# Minibinder mutations against a bacterial (p)ppGpp synthetase/hydrolase

The target was the bacterial bifunctional (p)ppGpp synthetase/guanosine-3',5'-bis(diphosphate) 3'-pyrophosphohydrolase.

Target sequence: MSWQADDYLKAWYFAARAHGAQTFKGQNLGEHFPYCVHLGSVAMEVMSVIVNRPDLDGRLAVQAALLHDTLEDTDTKFEDISDAFGRNVANGVLALTKNTEMGDKQAQMADSLERIKQQPKEIWLVKLCDRITNLSPPPFHWNEDKILGYRNEAQFILDTLGTADKQAAERLAHRISTYGVMN

Starting binder: SEEEIKELVKKLSFEEFIKLLVELIKNGKFDEAMFVFYAYMFSPDPGEFSEYLEKKVKEYDEEEKAKQ

Structure prediction before any mutation:
Amino acid sequence: MSWQADDYLKAWYFAARAHGAQTFKGQNLGEHFPYCVHLGSVAMEVMSVIVNRPDLDGRLAVQAALLHDTLEDTDTKFEDISDAFGRNVANGVLALTKNTEMGDKQAQMADSLERIKQQPKEIWLVKLCDRITNLSPPPFHWNEDKILGYRNEAQFILDTLGTADKQAAERLAHRISTYGVMN
Amino acid sequence: SEEEIKELVKKLSFEEFIKLLVELIKNGKFDEAMFVFYAYMFSPDPGEFSEYLEKKVKEYDEEEKAKQ
């Protein structure tokens, strides 16, 4: 095992400080949770994989998972991550960060996935686990077009990165197959 | 009972909670880890949890300064 609870805690508090009062919406009307709850959920998915993958750098995977939105959503700079967690973690987070200058949402996702593919498999895994987490039941007010679009984007991620880990790929495929299906 | 487990988990410090979570996962207890995670993190009272996190971030910062 290449990681410990203290590695999780260090990244968690860094992310909690950076994201501050940012929230995400729950499944029920009016529910808002601190963003770190989402980050912890992604890290949960990552940890469930790496315990059976001694070939992977667990610290890199766990810390990148917890930090994966800091460059995109906060005032955090690359150097802040590099100084605190090392260059490999910072490079992984940078690859996970969309470039808003790449045109529309689809173009930004394609660009991000190509940059992720240049990173160690731990970073591919983080993206898979982030999408697994985001395929919780859709917001109650989404129409069929939004649900279909989100499923298609998830399939693109799976097709691109799924070879990183069989367990994660199968879990993502299952989440895709049930997304938006009632009961 | 699940409600009894929820009440016990809520009494943990954040550090104790994360150490429990990691231990459960490393021992292959993923279902138990997921239950404990959601019981702790997805509290029915999200506002109270937000205040709790702000407090723990401050405490962690003070502890890290003390190690220097």

Every structure and outcome described here was predicted by computation, and no affinity was measured.

## L21->K

The first variant, L21->K, was predicted to weaken binding relative to the starting design. In the binder's second helix, L21 had rested against target M44. With lysine there, the complex could not be modelled reliably. A charged amine is probably a poor replacement for leucine beside a nonpolar methionine.

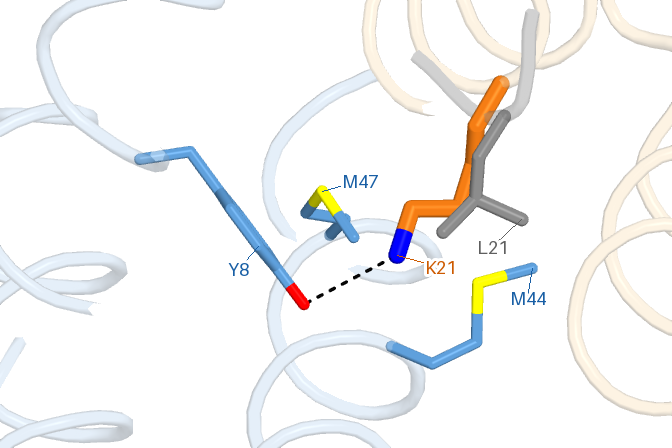
L21->K near target Y8, M44 and M47, with the old side chain gray, the new one orange and target residues blue. Dashes in these pictures mark polar contacts in a single prediction; the text counts only contacts that most of the models share.

## V22->I

V22->I left predicted binding about the same. Isoleucine met target W3 and A5 just as valine had, so this spot on helix 2 seemed to accept an extra carbon without rewarding it. Binder E15 also came near the like-charged target D6. The starting design remained the best so far.

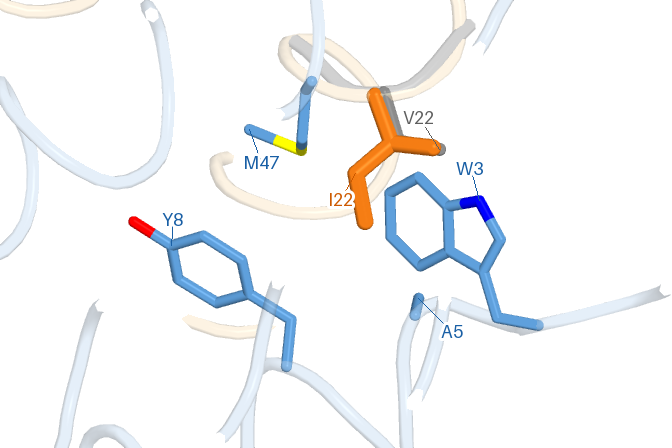
V22->I with target W3, A5, Y8 and M47.

## F37->K

With F37->K, the binder was less likely to bind, by the model. F37, in binder helix 3, had lain across G40, S41 and M44 of a target helix. Small residues such as glycine and serine leave room for a flat ring, which a flexible, charged lysine would probably replace badly. No dependable pose emerged to test that idea.

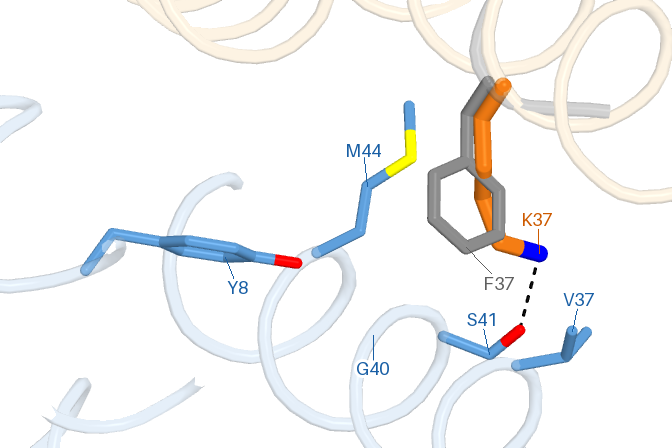
F37->K with target Y8, V37, G40, S41 and M44.

## F37->A

The predicted effect of F37->A was also negative, and again the binder's placement was uncertain. Alanine brings no charge, so charge alone was unlikely to explain both results. Each mutation removed the ring covering target G40, S41 and M44, which suggested that its shape and bulk mattered. Neither was kept.

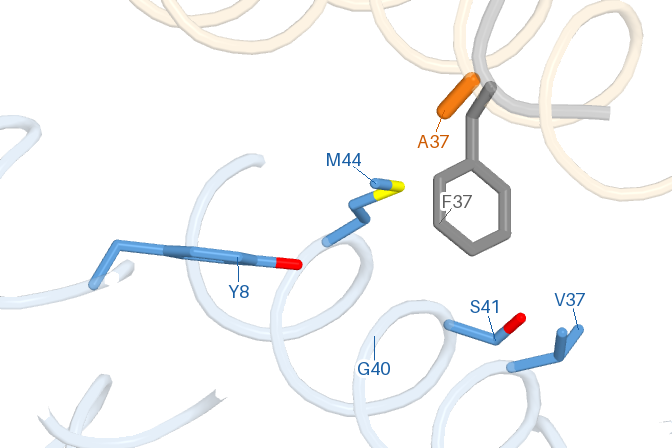
F37->A with target Y8, V37, G40, S41 and M44.

## I18->V

I18->V made no real difference to predicted binding and was not adopted. I18, on binder helix 2, had sat against target Y8 and L9. Valine kept both contacts and touched A5 as well, while binder E15 again approached target D6. The smaller branched side chain apparently served this hydrophobic patch equally well.

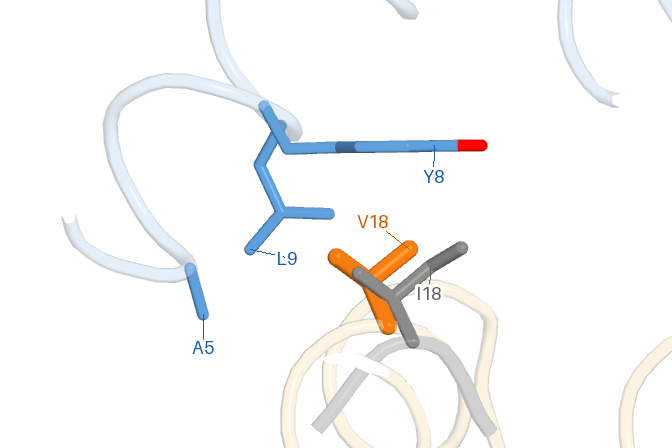
I18->V with target A5, Y8 and L9.

## K19->V

For K19->V, the predicted effect was neutral. Lysine and valine alike only grazed target A5 from helix 2, which probably explains why losing the charge mattered so little. The starting design stayed in place.

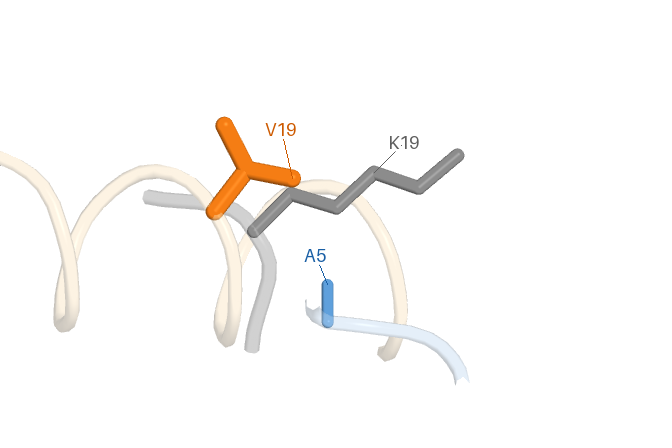
K19->V beside target A5.

## M34->L/D61->Q

Predicted binding was essentially unchanged by M34->L/D61->Q. In helix 3, leucine preserved the contact that methionine had made with target M44. In helix 4, D61 had formed a salt bridge with target R17, whereas neutral Q61 lay against target Y13 and hydrogen-bonded to it.

Elsewhere, binder Y60 reached target L9 and binder E15 neared target D6, while binder F14 and F37 lost touch with target Y13 and S41, respectively. The gains and losses may have cancelled, and the pair was not carried forward.

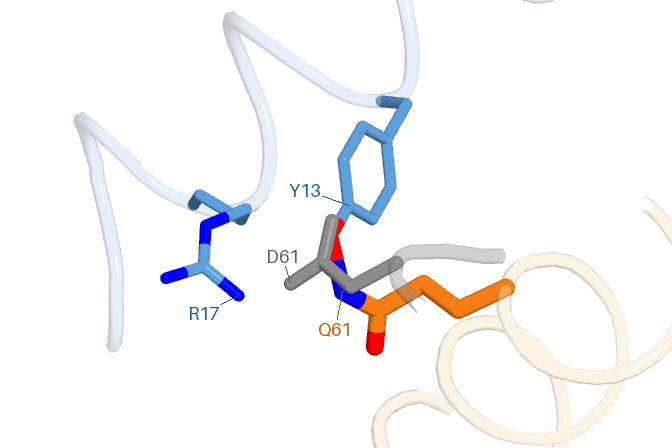
D61->Q with target Y13 and R17.

## P46->A/K56->R

P46->A/K56->R was predicted to strengthen binding and became the best design so far. Both positions lie in binder helix 4. Alanine touched target F33 as proline had, and arginine, like lysine, only brushed target Y13. Binder S50 took over from F49 in contacting target P34.

These small shifts did not explain the gain. Replacing proline may have changed how the start of the helix sat, but neither mutation was made alone, so the credit belonged to the pair.

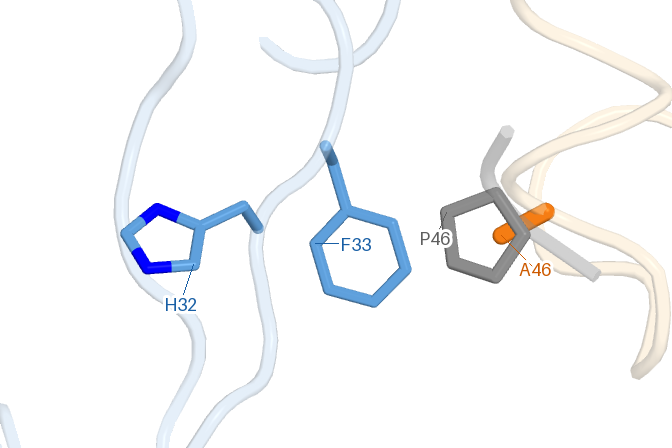
P46->A with target H32 and F33.

## F14->L/I18->R

Predicted binding was far weaker with F14->L/I18->R, and no trustworthy pose was found. These helix 2 residues had covered a largely hydrophobic stretch of the target, F14 around L9 and W12, and I18 around Y8 and L9. Leucine removed an aromatic ring, while arginine put a long, charged side chain where isoleucine or valine had fitted. Either could have done the damage, and both were discarded.

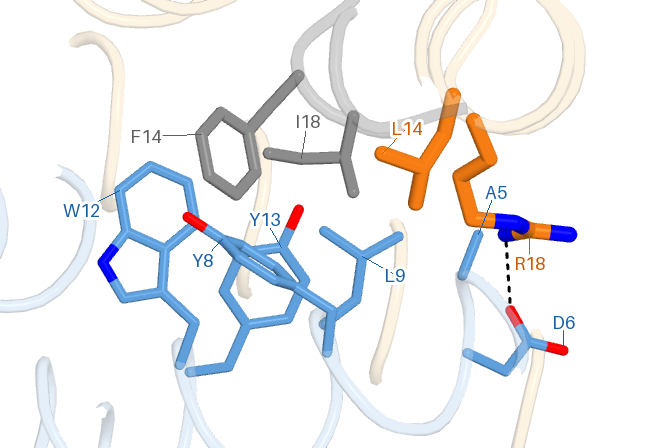
F14->L/I18->R with target A5, D6, Y8, L9, W12 and Y13.

## V22->T/F42->L

V22->T/F42->L had a negative predicted effect. Threonine, which swaps one of valine's methyl groups for a hydroxyl, kept target W3 but lost A5. In the binder loop after helix 3, F42 had spanned target F33 and V37, and leucine reached only F33.

The hydrogen bond from binder E15 to target Y13 also disappeared, as did the contacts of binder A46 and S50 with target F33 and P34. Binder Y38 gained a hydrogen bond to target S41, and binder F49 returned to target P34. Thinner hydrophobic coverage was a plausible cause of the decline, though it could not be assigned to either mutation.

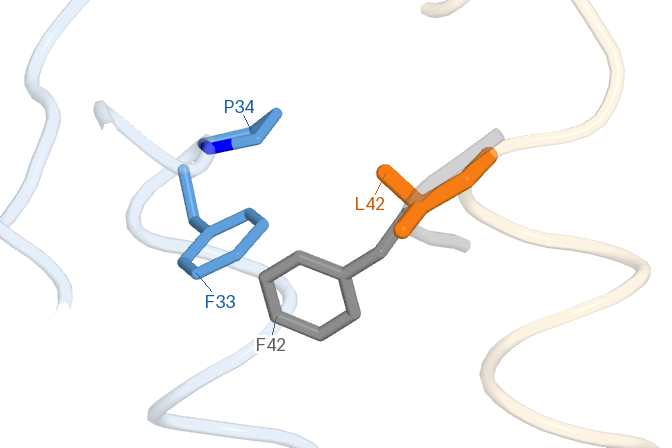
F42->L with target F33 and P34, the old binder laid onto the new pose.

## F37->H

The model judged the binder more likely to bind with F37->H, which joined A46 and R56 in the best design so far. Histidine still lay against target G40 and M44, and it turned phenylalanine's simple contact with target S41 into a hydrogen bond. Binder L21 and K26 gained contacts with target M47 and V51, respectively, while binder S50 left target P34.

Together with the lysine and alanine variants, this suggested that the site wanted a flat ring, preferably one with a polar atom to pair with the serine hydroxyl.

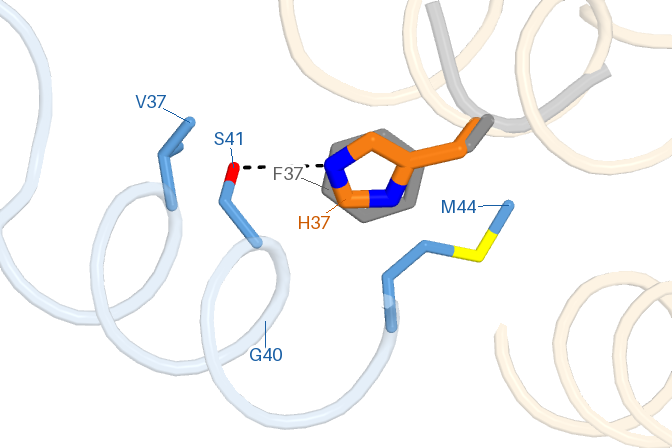
F37->H with target V37, G40, S41 and M44.

## A46->Q

A46->Q gave stronger predicted binding and was carried forward. In the H37 design, binder A46 had only skimmed H32 and F33 on a target strand. Glutamine made firmer contact with F33, although binder F42 lost a contact with target F24. The longer side chain probably helped by reaching an aromatic surface that alanine could hardly cover, and no new hydrogen bond was evident.

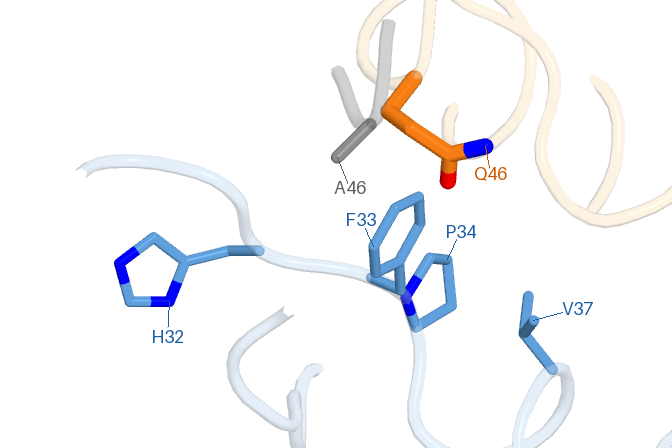
A46->Q with target H32, F33, P34 and V37.

## M34->R

M34->R was predicted neither to strengthen nor to weaken binding, so methionine stayed. Arginine kept the contact with target M44 and formed a salt bridge with target E45, but it also brought its positive charge close to target R171. That repulsion may have offset the attraction.

Around it, binder I25 lost target M44 as binder Y38 gained it, and binder H37 and F42 added contacts with target S41 and F24, respectively.

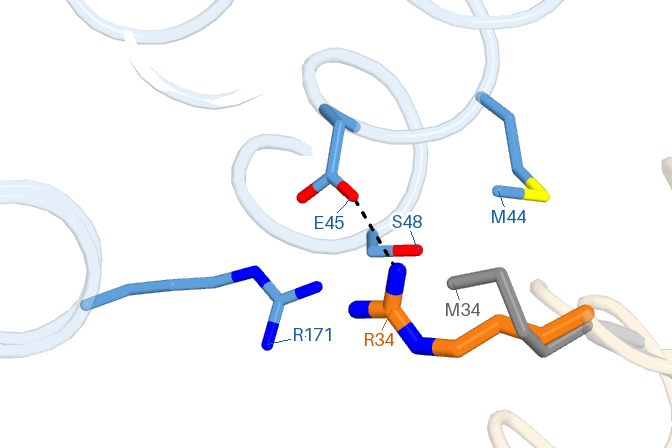
M34->R with target M44, E45, S48 and R171.

## S50->Y/V57->A

S50->Y/V57->A, both in helix 4, was predicted to weaken binding. Serine had hardly reached target P34, whereas tyrosine lay against target G20, A21 and P34 and hydrogen-bonded to the backbone of G20 and A21. Alanine retained valine's contacts with target Y13 and R17. Binder F42 and Y60 also picked up target F24 and K10, respectively.

Against this, binder R56 lost the hydrogen bond it had by then formed with target Y13. That loss, or alanine's smaller surface, may have outweighed the additions, but the contacts gave no clear explanation. The pair was dropped.

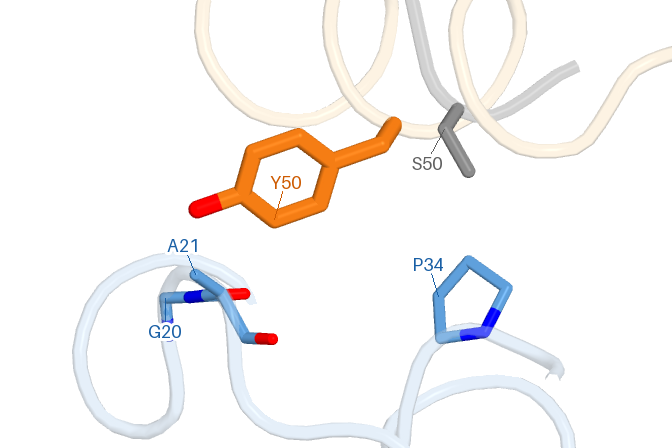
S50->Y with target G20, A21 and P34.

## I18->V

Made on the design carrying H37, Q46 and R56, I18->V again had a neutral predicted effect. Both side chains touched target A5, Y8 and L9, and binder H37 settled against target S41. The site had thus tolerated valine in two backgrounds, but with nothing gained, isoleucine was retained.

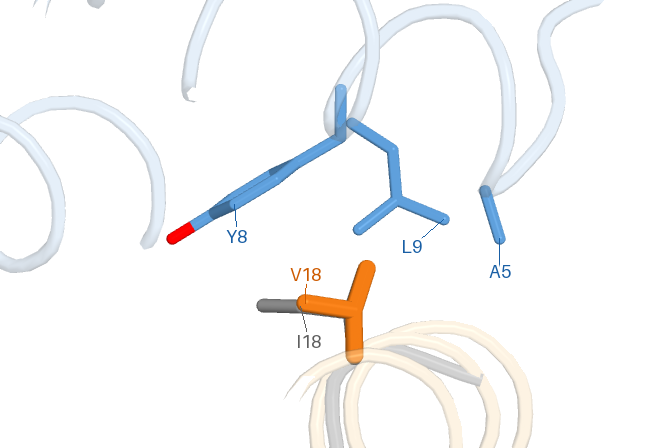
I18->V with target A5, Y8 and L9.

## Y40->M

Y40->M made the binder far less likely to bind, by the model. Neither tyrosine nor methionine at this helix 3 position had a consistent contact with the target. The losses appeared on helix 2, where binder I18 left target A5 and binder L21 left target M47. The tyrosine may have braced the binder's helices in their binding arrangement, though such modest contact changes did not account for so large an effect.

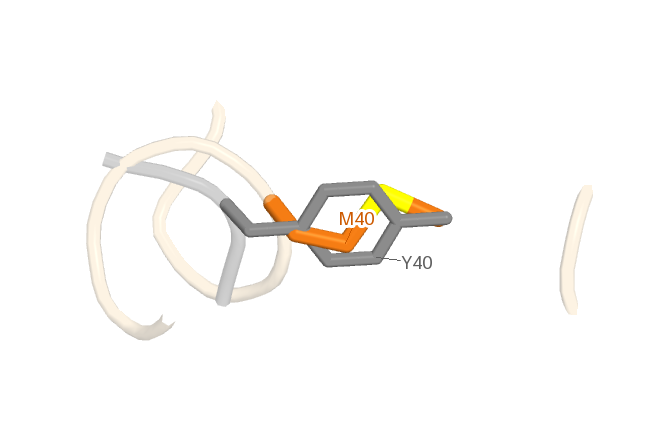
Y40->M, with no target residue close enough to be drawn.

## R56->G

With R56->G, predicted binding was weaker. Arginine had lain against target Y13 and hydrogen-bonded to it, whereas glycine offered only a backbone hydrogen bond. New contacts from binder F42 to target F24 and binder L53 to target C36 did not compensate. Glycine removed the side-chain cover over the tyrosine and, as a poor helix former, may also have loosened helix 4. Arginine was kept.

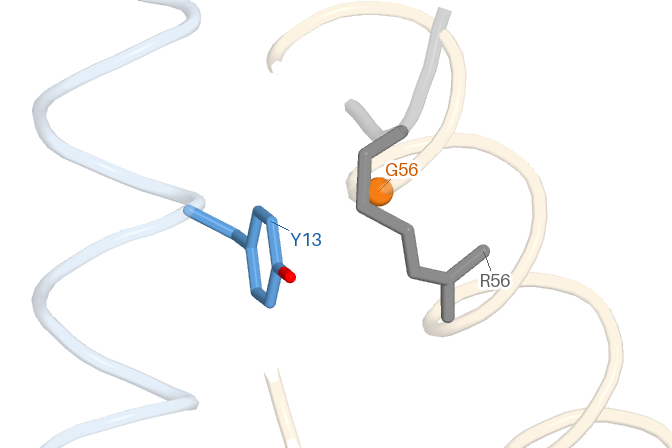
R56->G beside target Y13.

## The best design and what the target wants

The best design overall came from the A46->Q variant and differed from the start by F37->H/P46->Q/K56->R. Its predicted binding was far stronger than that of the starting design, and its interface was modelled with confidence.

Final binder: SEEEIKELVKKLSFEEFIKLLVELIKNGKFDEAMFVHYAYMFSPDQGEFSEYLEKRVKEYDEEEKAKQ

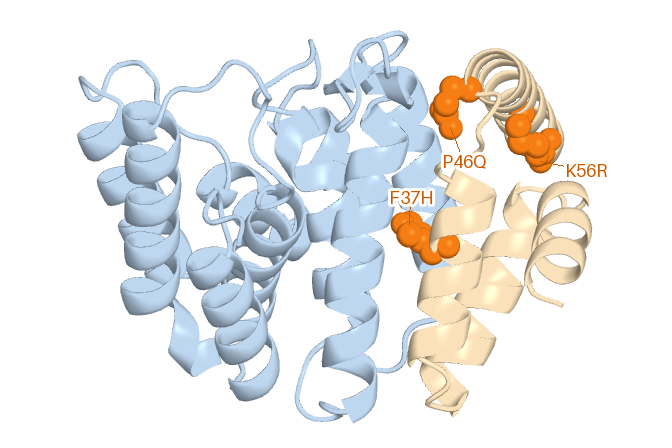
The final complex, with the target pale blue, the binder pale orange and the side chains that differ from the start as orange spheres.

The predictions favored a hydrophobic face on binder helix 2. F14 covered target L9 and W12, isoleucine or valine at 18 met target A5, Y8 and L9, and valine or isoleucine at 22 met target W3 and A5. Binder L21 and I25 covered target M44 and M47.

At binder position 37, the model preferred a ring over target G40 and M44, with histidine best for its apparent ability to pair with target S41. Target F33 was best served by binder F42 and Q46. Polar contacts completed the interface, with binder E15 and R56 hydrogen-bonding to target Y13, binder K26 to the backbone of target W3, and binder D61 pairing with target R17. Binder positions 19 and 34 appeared more tolerant.

The predictions argued against lysine at binder position 21, lysine or alanine at 37, glycine at 56, and the pairs F14->L/I18->R, V22->T/F42->L and S50->Y/V57->A. They also favored keeping binder Y40, even though it made no lasting contact with the target.